# Mutating a nanobody against a bacterial mRNA interferase

The starting design was a nanobody that sat against its target, a bacterial mRNA interferase, using both its CDR loops and its framework. All structures and binding effects described here were computed, not measured in a laboratory.

Target sequence: MVILQGDIYWLHLSEPKGSEPGYSHPVVIISNDSFNISNINTVSVVLLTSNQKWANIIGNVRLLKGEGNLPKSCIANITQITTINKSELGEKIGKLSNSKIEEIIAGINFYIKRRII

Starting nanobody, numbered sequentially like the target: QVQLQESGGGLVQPGGSLRLSCAASGTTLSNRVVGWYRQAPGKERELVASIDDDGSIWYAESVEGRFTISRDNVKNTLYLQMNSLKPEDTAMYYCRDYNRNSWGQGTQVTVSS

The nanobody's framework residues Tyr37, Arg45 and Leu47 hydrogen-bonded to target Asn69. Its Val33 and Ser50 rested on Pro71 in the same target loop, while Asp52 and Asp53 formed salt bridges with target Lys72. Binder Trp58 covered target Lys65 and Gly66, and CDR3 reached across target Trp10.

## Trial 1: Arg32 to Ile, Val33 to Leu, Asp52 to Gly, Asn99 to Ser

Predicted affinity decreased sharply against the baseline, meaning the best design so far. No reliable binding pose emerged. Losing Asp52's salt bridges to target Lys65 and Lys72 may have mattered, but the mutations were not separated.

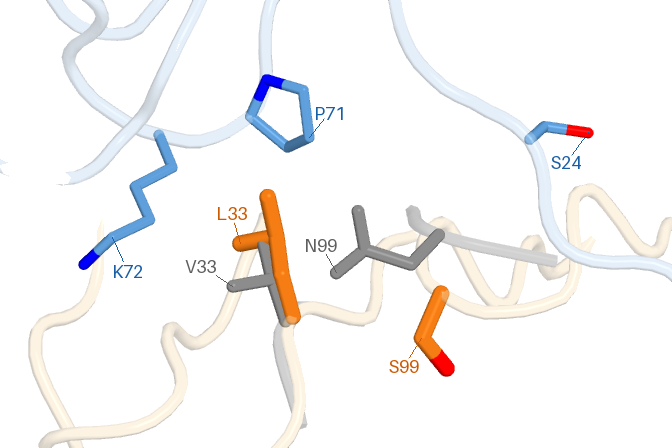
Val33 to Leu and Asn99 to Ser are overlaid on the baseline pose, with old side chains gray, new ones orange, and target Ser24, Pro71 and Lys72 blue. Dashes in these pictures mark polar contacts in a single prediction; only those that persist from model to model count as bonds in the text.

## Trial 2: Thr27 to Ile, Ser50 to Lys, Tyr98 to Ile, Arg100 to Gly

This set was computed to be highly unfavorable, and its placement was uncertain. It removed polar groups that had linked Thr27 and Arg100 to target Glu20, and Ser50 to target Pro71, along with Tyr98's ring.

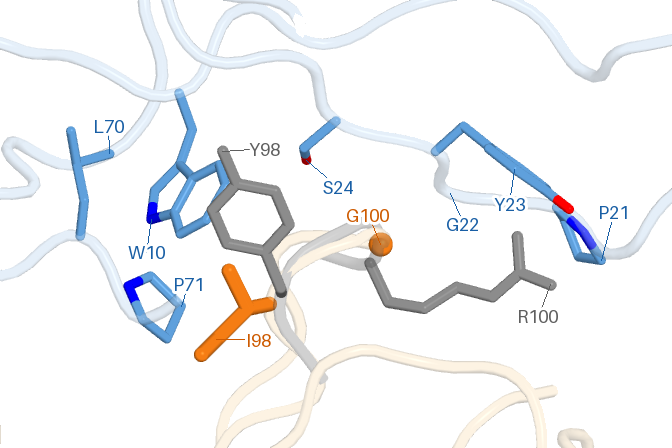
Tyr98 to Ile and Arg100 to Gly are overlaid on the baseline pose near target Trp10, Tyr23 and Pro71.

## Trial 3: Tyr98 to Trp

Predicted affinity increased, making this CDR3 variant the baseline. Tyrosine had touched target Trp10, Pro26 and Pro71; tryptophan exchanged Pro26 for Leu70 and Ile93. Binder Asn101 also settled against target Trp10, although CDR3 lost backbone hydrogen bonds to target Gly22 and Ser24. The larger ring probably filled this hydrophobic patch well enough to compensate.

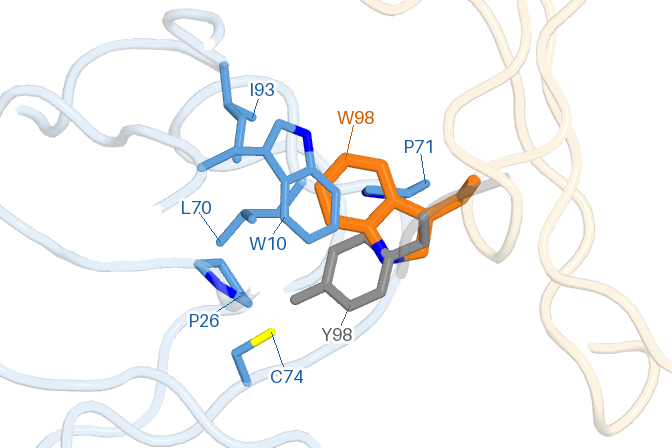
Tyr98 to Trp is shown among target Trp10, Pro26, Leu70, Pro71 and Ile93.

## Trial 4: Ser50 to Leu

This CDR2 mutation was predicted to impair binding severely, and it left no dependable pose. Serine had nestled against target Pro71 and hydrogen-bonded to its backbone. Leucine is bulkier and lacks a hydroxyl, suggesting that both size and hydrogen bonding mattered here.

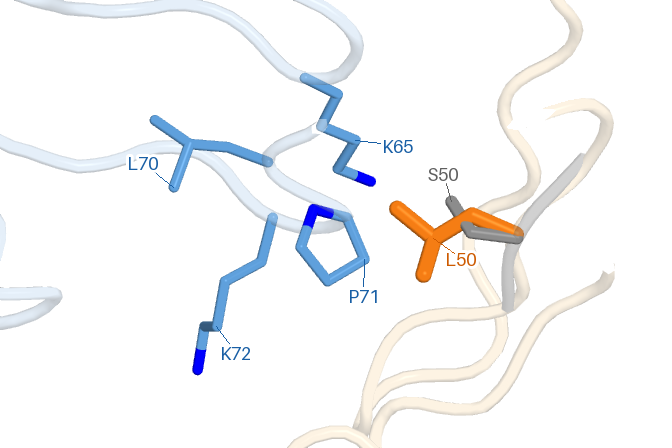
Ser50 to Leu is superimposed on the baseline pose beside target Leu70, Pro71 and Lys72.

## Trial 5: Val33 to Leu, Ser50 to Asn, Ile57 to Thr, Asn101 to Phe

Predicted affinity decreased greatly, and the nanobody could not be placed reliably. Ile57 had made no lasting contact, whereas Asn101 had touched target Trp10. Enlarging both Val33 and Ser50 may have crowded target Pro71.

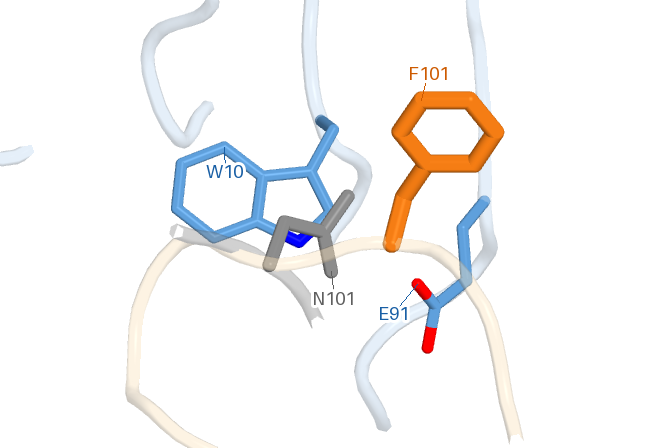
Asn101 to Phe is overlaid on the baseline pose near target Trp10 and Glu91.

## Trial 6: Gly55 to Asp, Trp58 to Tyr, Asn99 to Asp, Asn101 to Arg

The combination was computed to be highly favorable and became the baseline. In CDR3, the longer Arg101 kept the contact with target Trp10 and also reached Ser24. In CDR2, Tyr58 still covered target Lys65 and Gly66, without the hydrogen bond tryptophan had been making to the Lys65 backbone. Neither new aspartate touched the target steadily, so contacts alone could not apportion the gain.

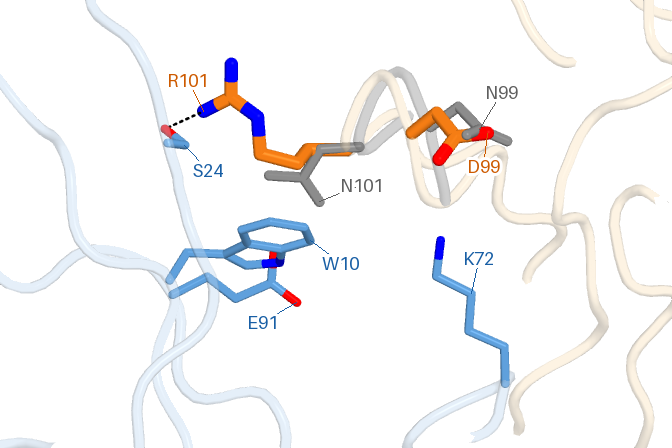
Asn101 to Arg and Asn99 to Asp appear with target Trp10, Ser24, Lys72 and Glu91.

## Trial 7: Tyr58 to Trp

This reversal was predicted to impair binding, so tyrosine stayed. Tryptophan kept the packing and regained its hydrogen bond to target Lys65, which left the loss unexplained by contacts. The comparison did suggest that Tyr58 had supplied part of the preceding gain.

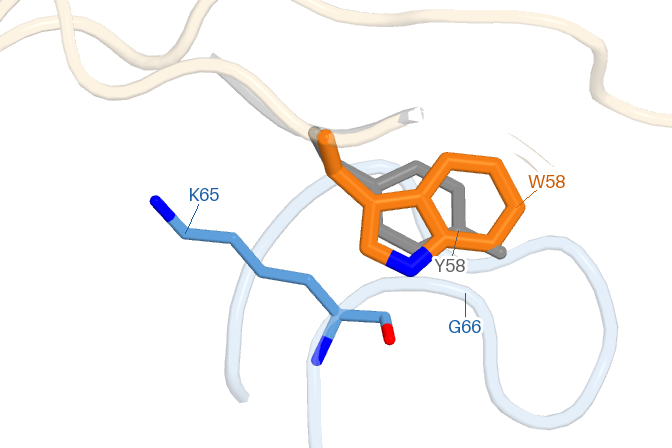
Tyr58 to Trp is shown beside target Lys65 and Gly66.

## Trial 8: Asp52 to Gln, Ser56 to Tyr, Tyr58 to Arg, Trp98 to Phe

Predicted affinity decreased steeply, with no trustworthy pose. Target Lys65 had been held by Asp52's charge, a hydrogen bond from Ser56 and packing from Tyr58. Removing an acid and adding arginine probably suited that lysine poorly, while phenylalanine offered the hydrophobic patch less surface.

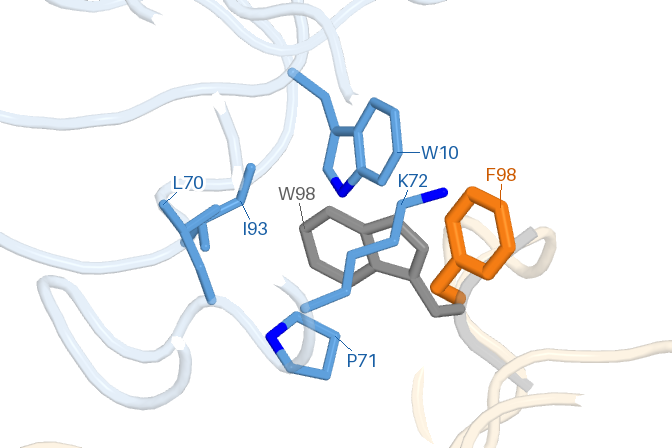
Trp98 to Phe is superimposed on the baseline pose among target Trp10, Leu70, Pro71 and Ile93.

## Trial 9: Ser50 to Gly, Ser56 to Arg, Asp99 to Val, Arg101 to His

Together these were computed to be very unfavorable, and the binding geometry was unresolved. Glycine removed the hydroxyl that had bonded to target Pro71, and Arg56 may have brought a repelling charge toward target Lys65.

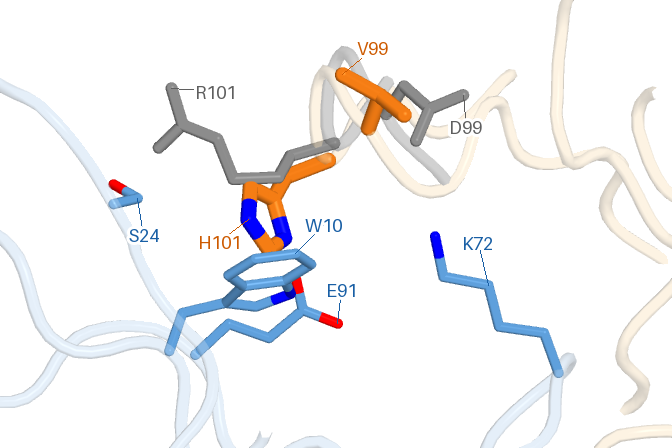
Arg101 to His and Asp99 to Val are overlaid on the baseline pose near target Trp10, Ser24 and Lys72.

## Trial 10: Arg32 to Gln, Val33 to Ile, Trp98 to Tyr, Arg100 to Tyr

These mutations were predicted to impair binding greatly and gave no convincing pose. Neither arginine had held a steady contact in the baseline. Likelier causes were undoing Trp98 and adding bulk at position 33, next to target Pro71 and Lys72.

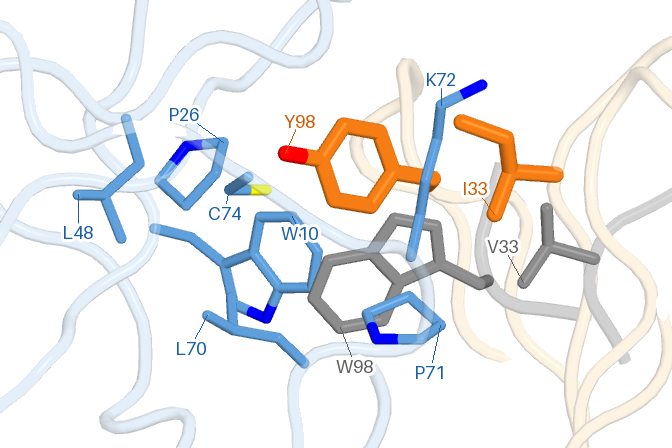
Trp98 to Tyr and Val33 to Ile appear with target Trp10, Leu70, Pro71 and Lys72.

## Trial 11: Ser56 to Asp, Arg96 to His, Asp99 to Gly, Arg101 to Lys

Predicted affinity was essentially unchanged, and the baseline was kept. Asp56 only grazed target Lys65, and Arg96's salt bridge to target Glu91 disappeared. However, Lys101 preserved the packing on target Trp10 and Ser24, and Trp98 gained target Pro26. The lost polar contacts were perhaps dispensable, or else offset.

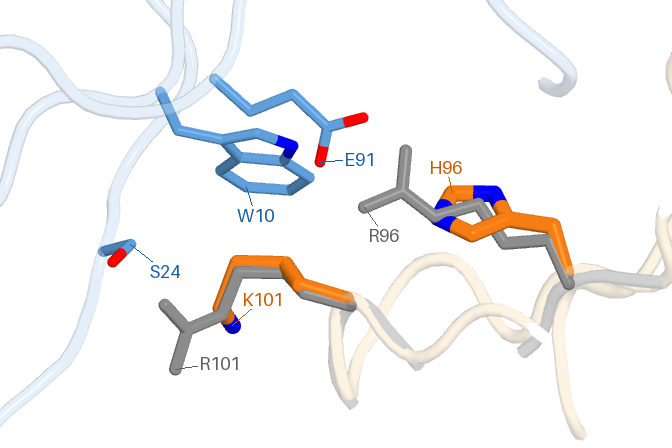
Arg101 to Lys and Arg96 to His are shown with target Trp10, Ser24 and Glu91.

## Trial 12: Tyr58 to Asn

This single mutation was computed to be strongly unfavorable. Asparagine still touched target Lys65 but no longer Gly66. Glycine leaves its backbone exposed, and a broad ring probably covered it better than a short amide could.

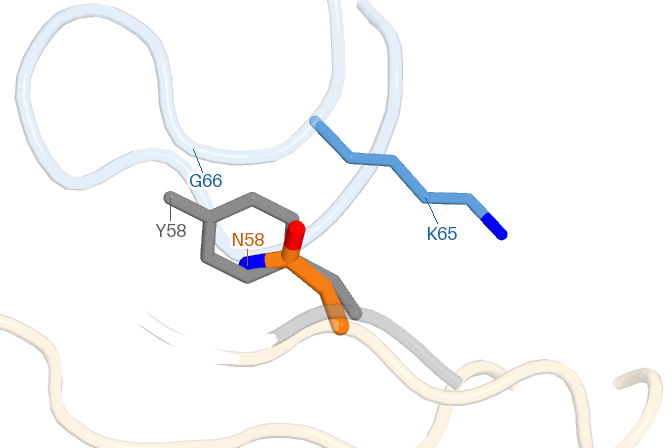
Tyr58 to Asn appears beside target Lys65 and Gly66.

## Trial 13: Asp52 to Met, Ser56 to Glu, Tyr58 to Leu, Arg101 to Lys

Predicted affinity decreased by a wide margin, and the pose became uncertain. Lys101 had appeared in a neutral combination, so suspicion fell on CDR2, which gave up both Asp52's charge and Tyr58's ring beside target Lys65.

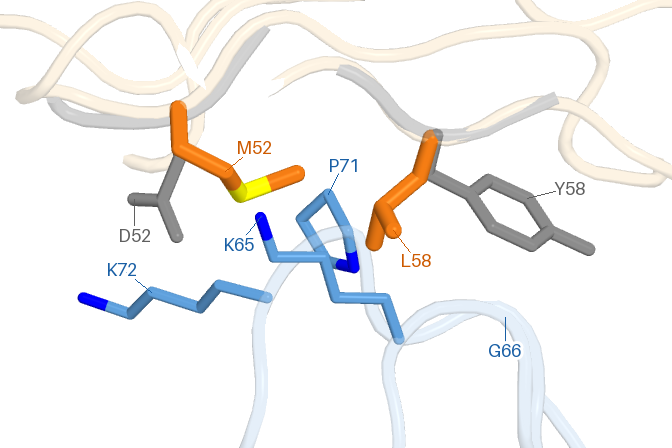
Asp52 to Met and Tyr58 to Leu are overlaid on the baseline pose near target Lys65, Gly66 and Lys72.

## Trial 14: Val33 to Thr, Arg100 to Ser

The pair was predicted to improve binding and became the baseline. In CDR1, threonine, similar in shape to valine, kept the packing on target Pro71 and Lys72 and added a hydrogen bond to Lys72. Position 100 had no steady contact before or after. The new bond was a plausible cause, though neither mutation was tested alone.

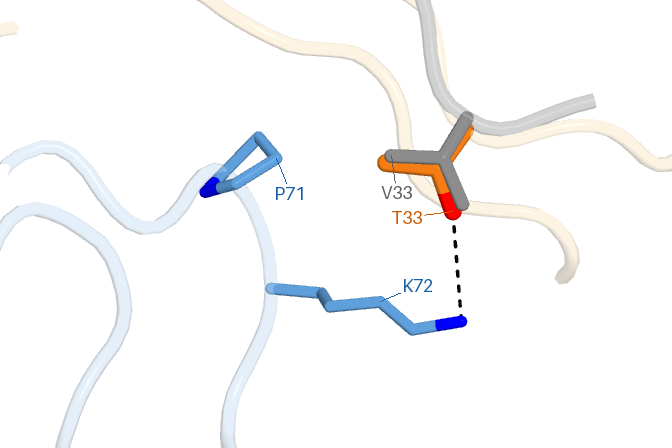
Val33 to Thr is shown against target Pro71 and Lys72.

## Trial 15: Thr33 to Trp

The mutation was computed to be highly unfavorable, leaving no reliable pose. It removed the hydroxyl beside target Lys72 and introduced a ring probably too large for the space by Pro71.

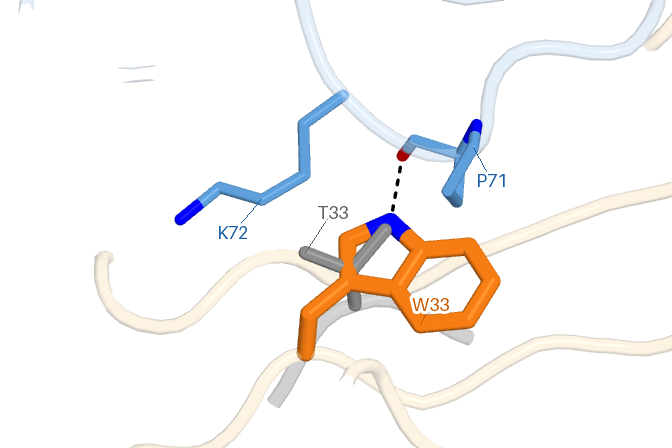
Thr33 to Trp is superimposed on the baseline pose beside target Pro71 and Lys72.

## Trial 16: Ile57 to Asp, Tyr58 to His, Arg96 to Val, Arg101 to Met

Predicted affinity decreased sharply. Asp57 lost a marginal contact with target Lys65, and Val96 lost the salt bridge to target Glu91, although binder Arg45 gained one there. His58 still covered target Lys65 and Gly66, and Met101 added target His25 to the existing packing. These contacts did not readily explain so large a drop.

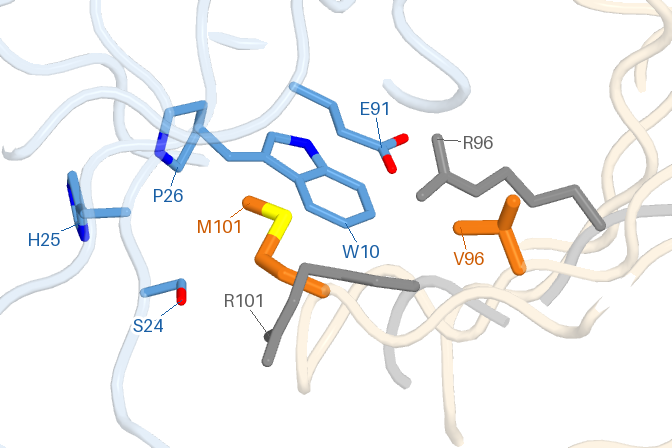
Arg101 to Met and Arg96 to Val appear with target Trp10, Ser24, His25 and Glu91.

## The final design and what the target wants

The best design came from trial 14, with predicted affinity far above the start. It carried Val33 to Thr, Gly55 to Asp, Trp58 to Tyr, Tyr98 to Trp, Asn99 to Asp, Arg100 to Ser and Asn101 to Arg.

Final sequence: QVQLQESGGGLVQPGGSLRLSCAASGTTLSNRTVGWYRQAPGKERELVASIDDDDSIYYAESVEGRFTISRDNVKNTLYLQMNSLKPEDTAMYYCRDWDSRSWGQGTQVTVSS

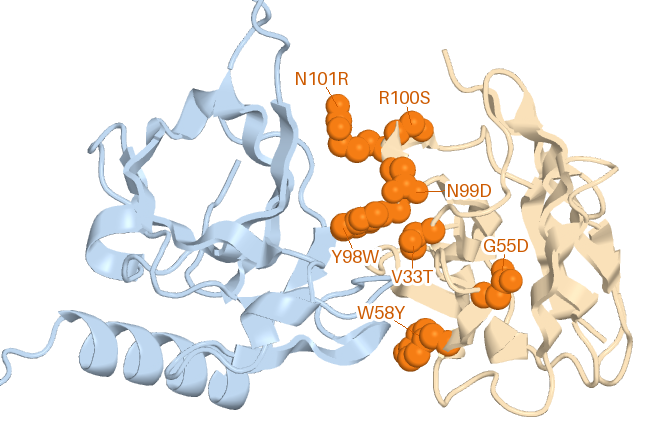
The final complex is shown with the target pale blue, the binder pale orange and the mutated side chains as orange spheres.

The predictions favored small hydroxyl-bearing residues, binder Thr33 and Ser50, against the target's Pro71 loop. Aromatic rings were preferred on either side: Trp98 on the hydrophobic patch around target Trp10, and Tyr58 over target Lys65 and Gly66. Acidic Asp52 and Asp53 complemented the target's lysines, and a long side chain at 101 appeared to suit target Trp10 and Ser24. Framework contacts with target Asn69 and Glu91 persisted, though those binder residues were never mutated.

The predictions argued against leucine at 50, tryptophan at 33, and either asparagine or tryptophan at 58. Every variant that replaced Ser50 or Asp52, or enlarged residue 33, was computed to be much worse, though most carried other mutations too. Overall, they favored a close fit around the target loop, and an added hydrogen bond did not by itself guarantee a predicted gain.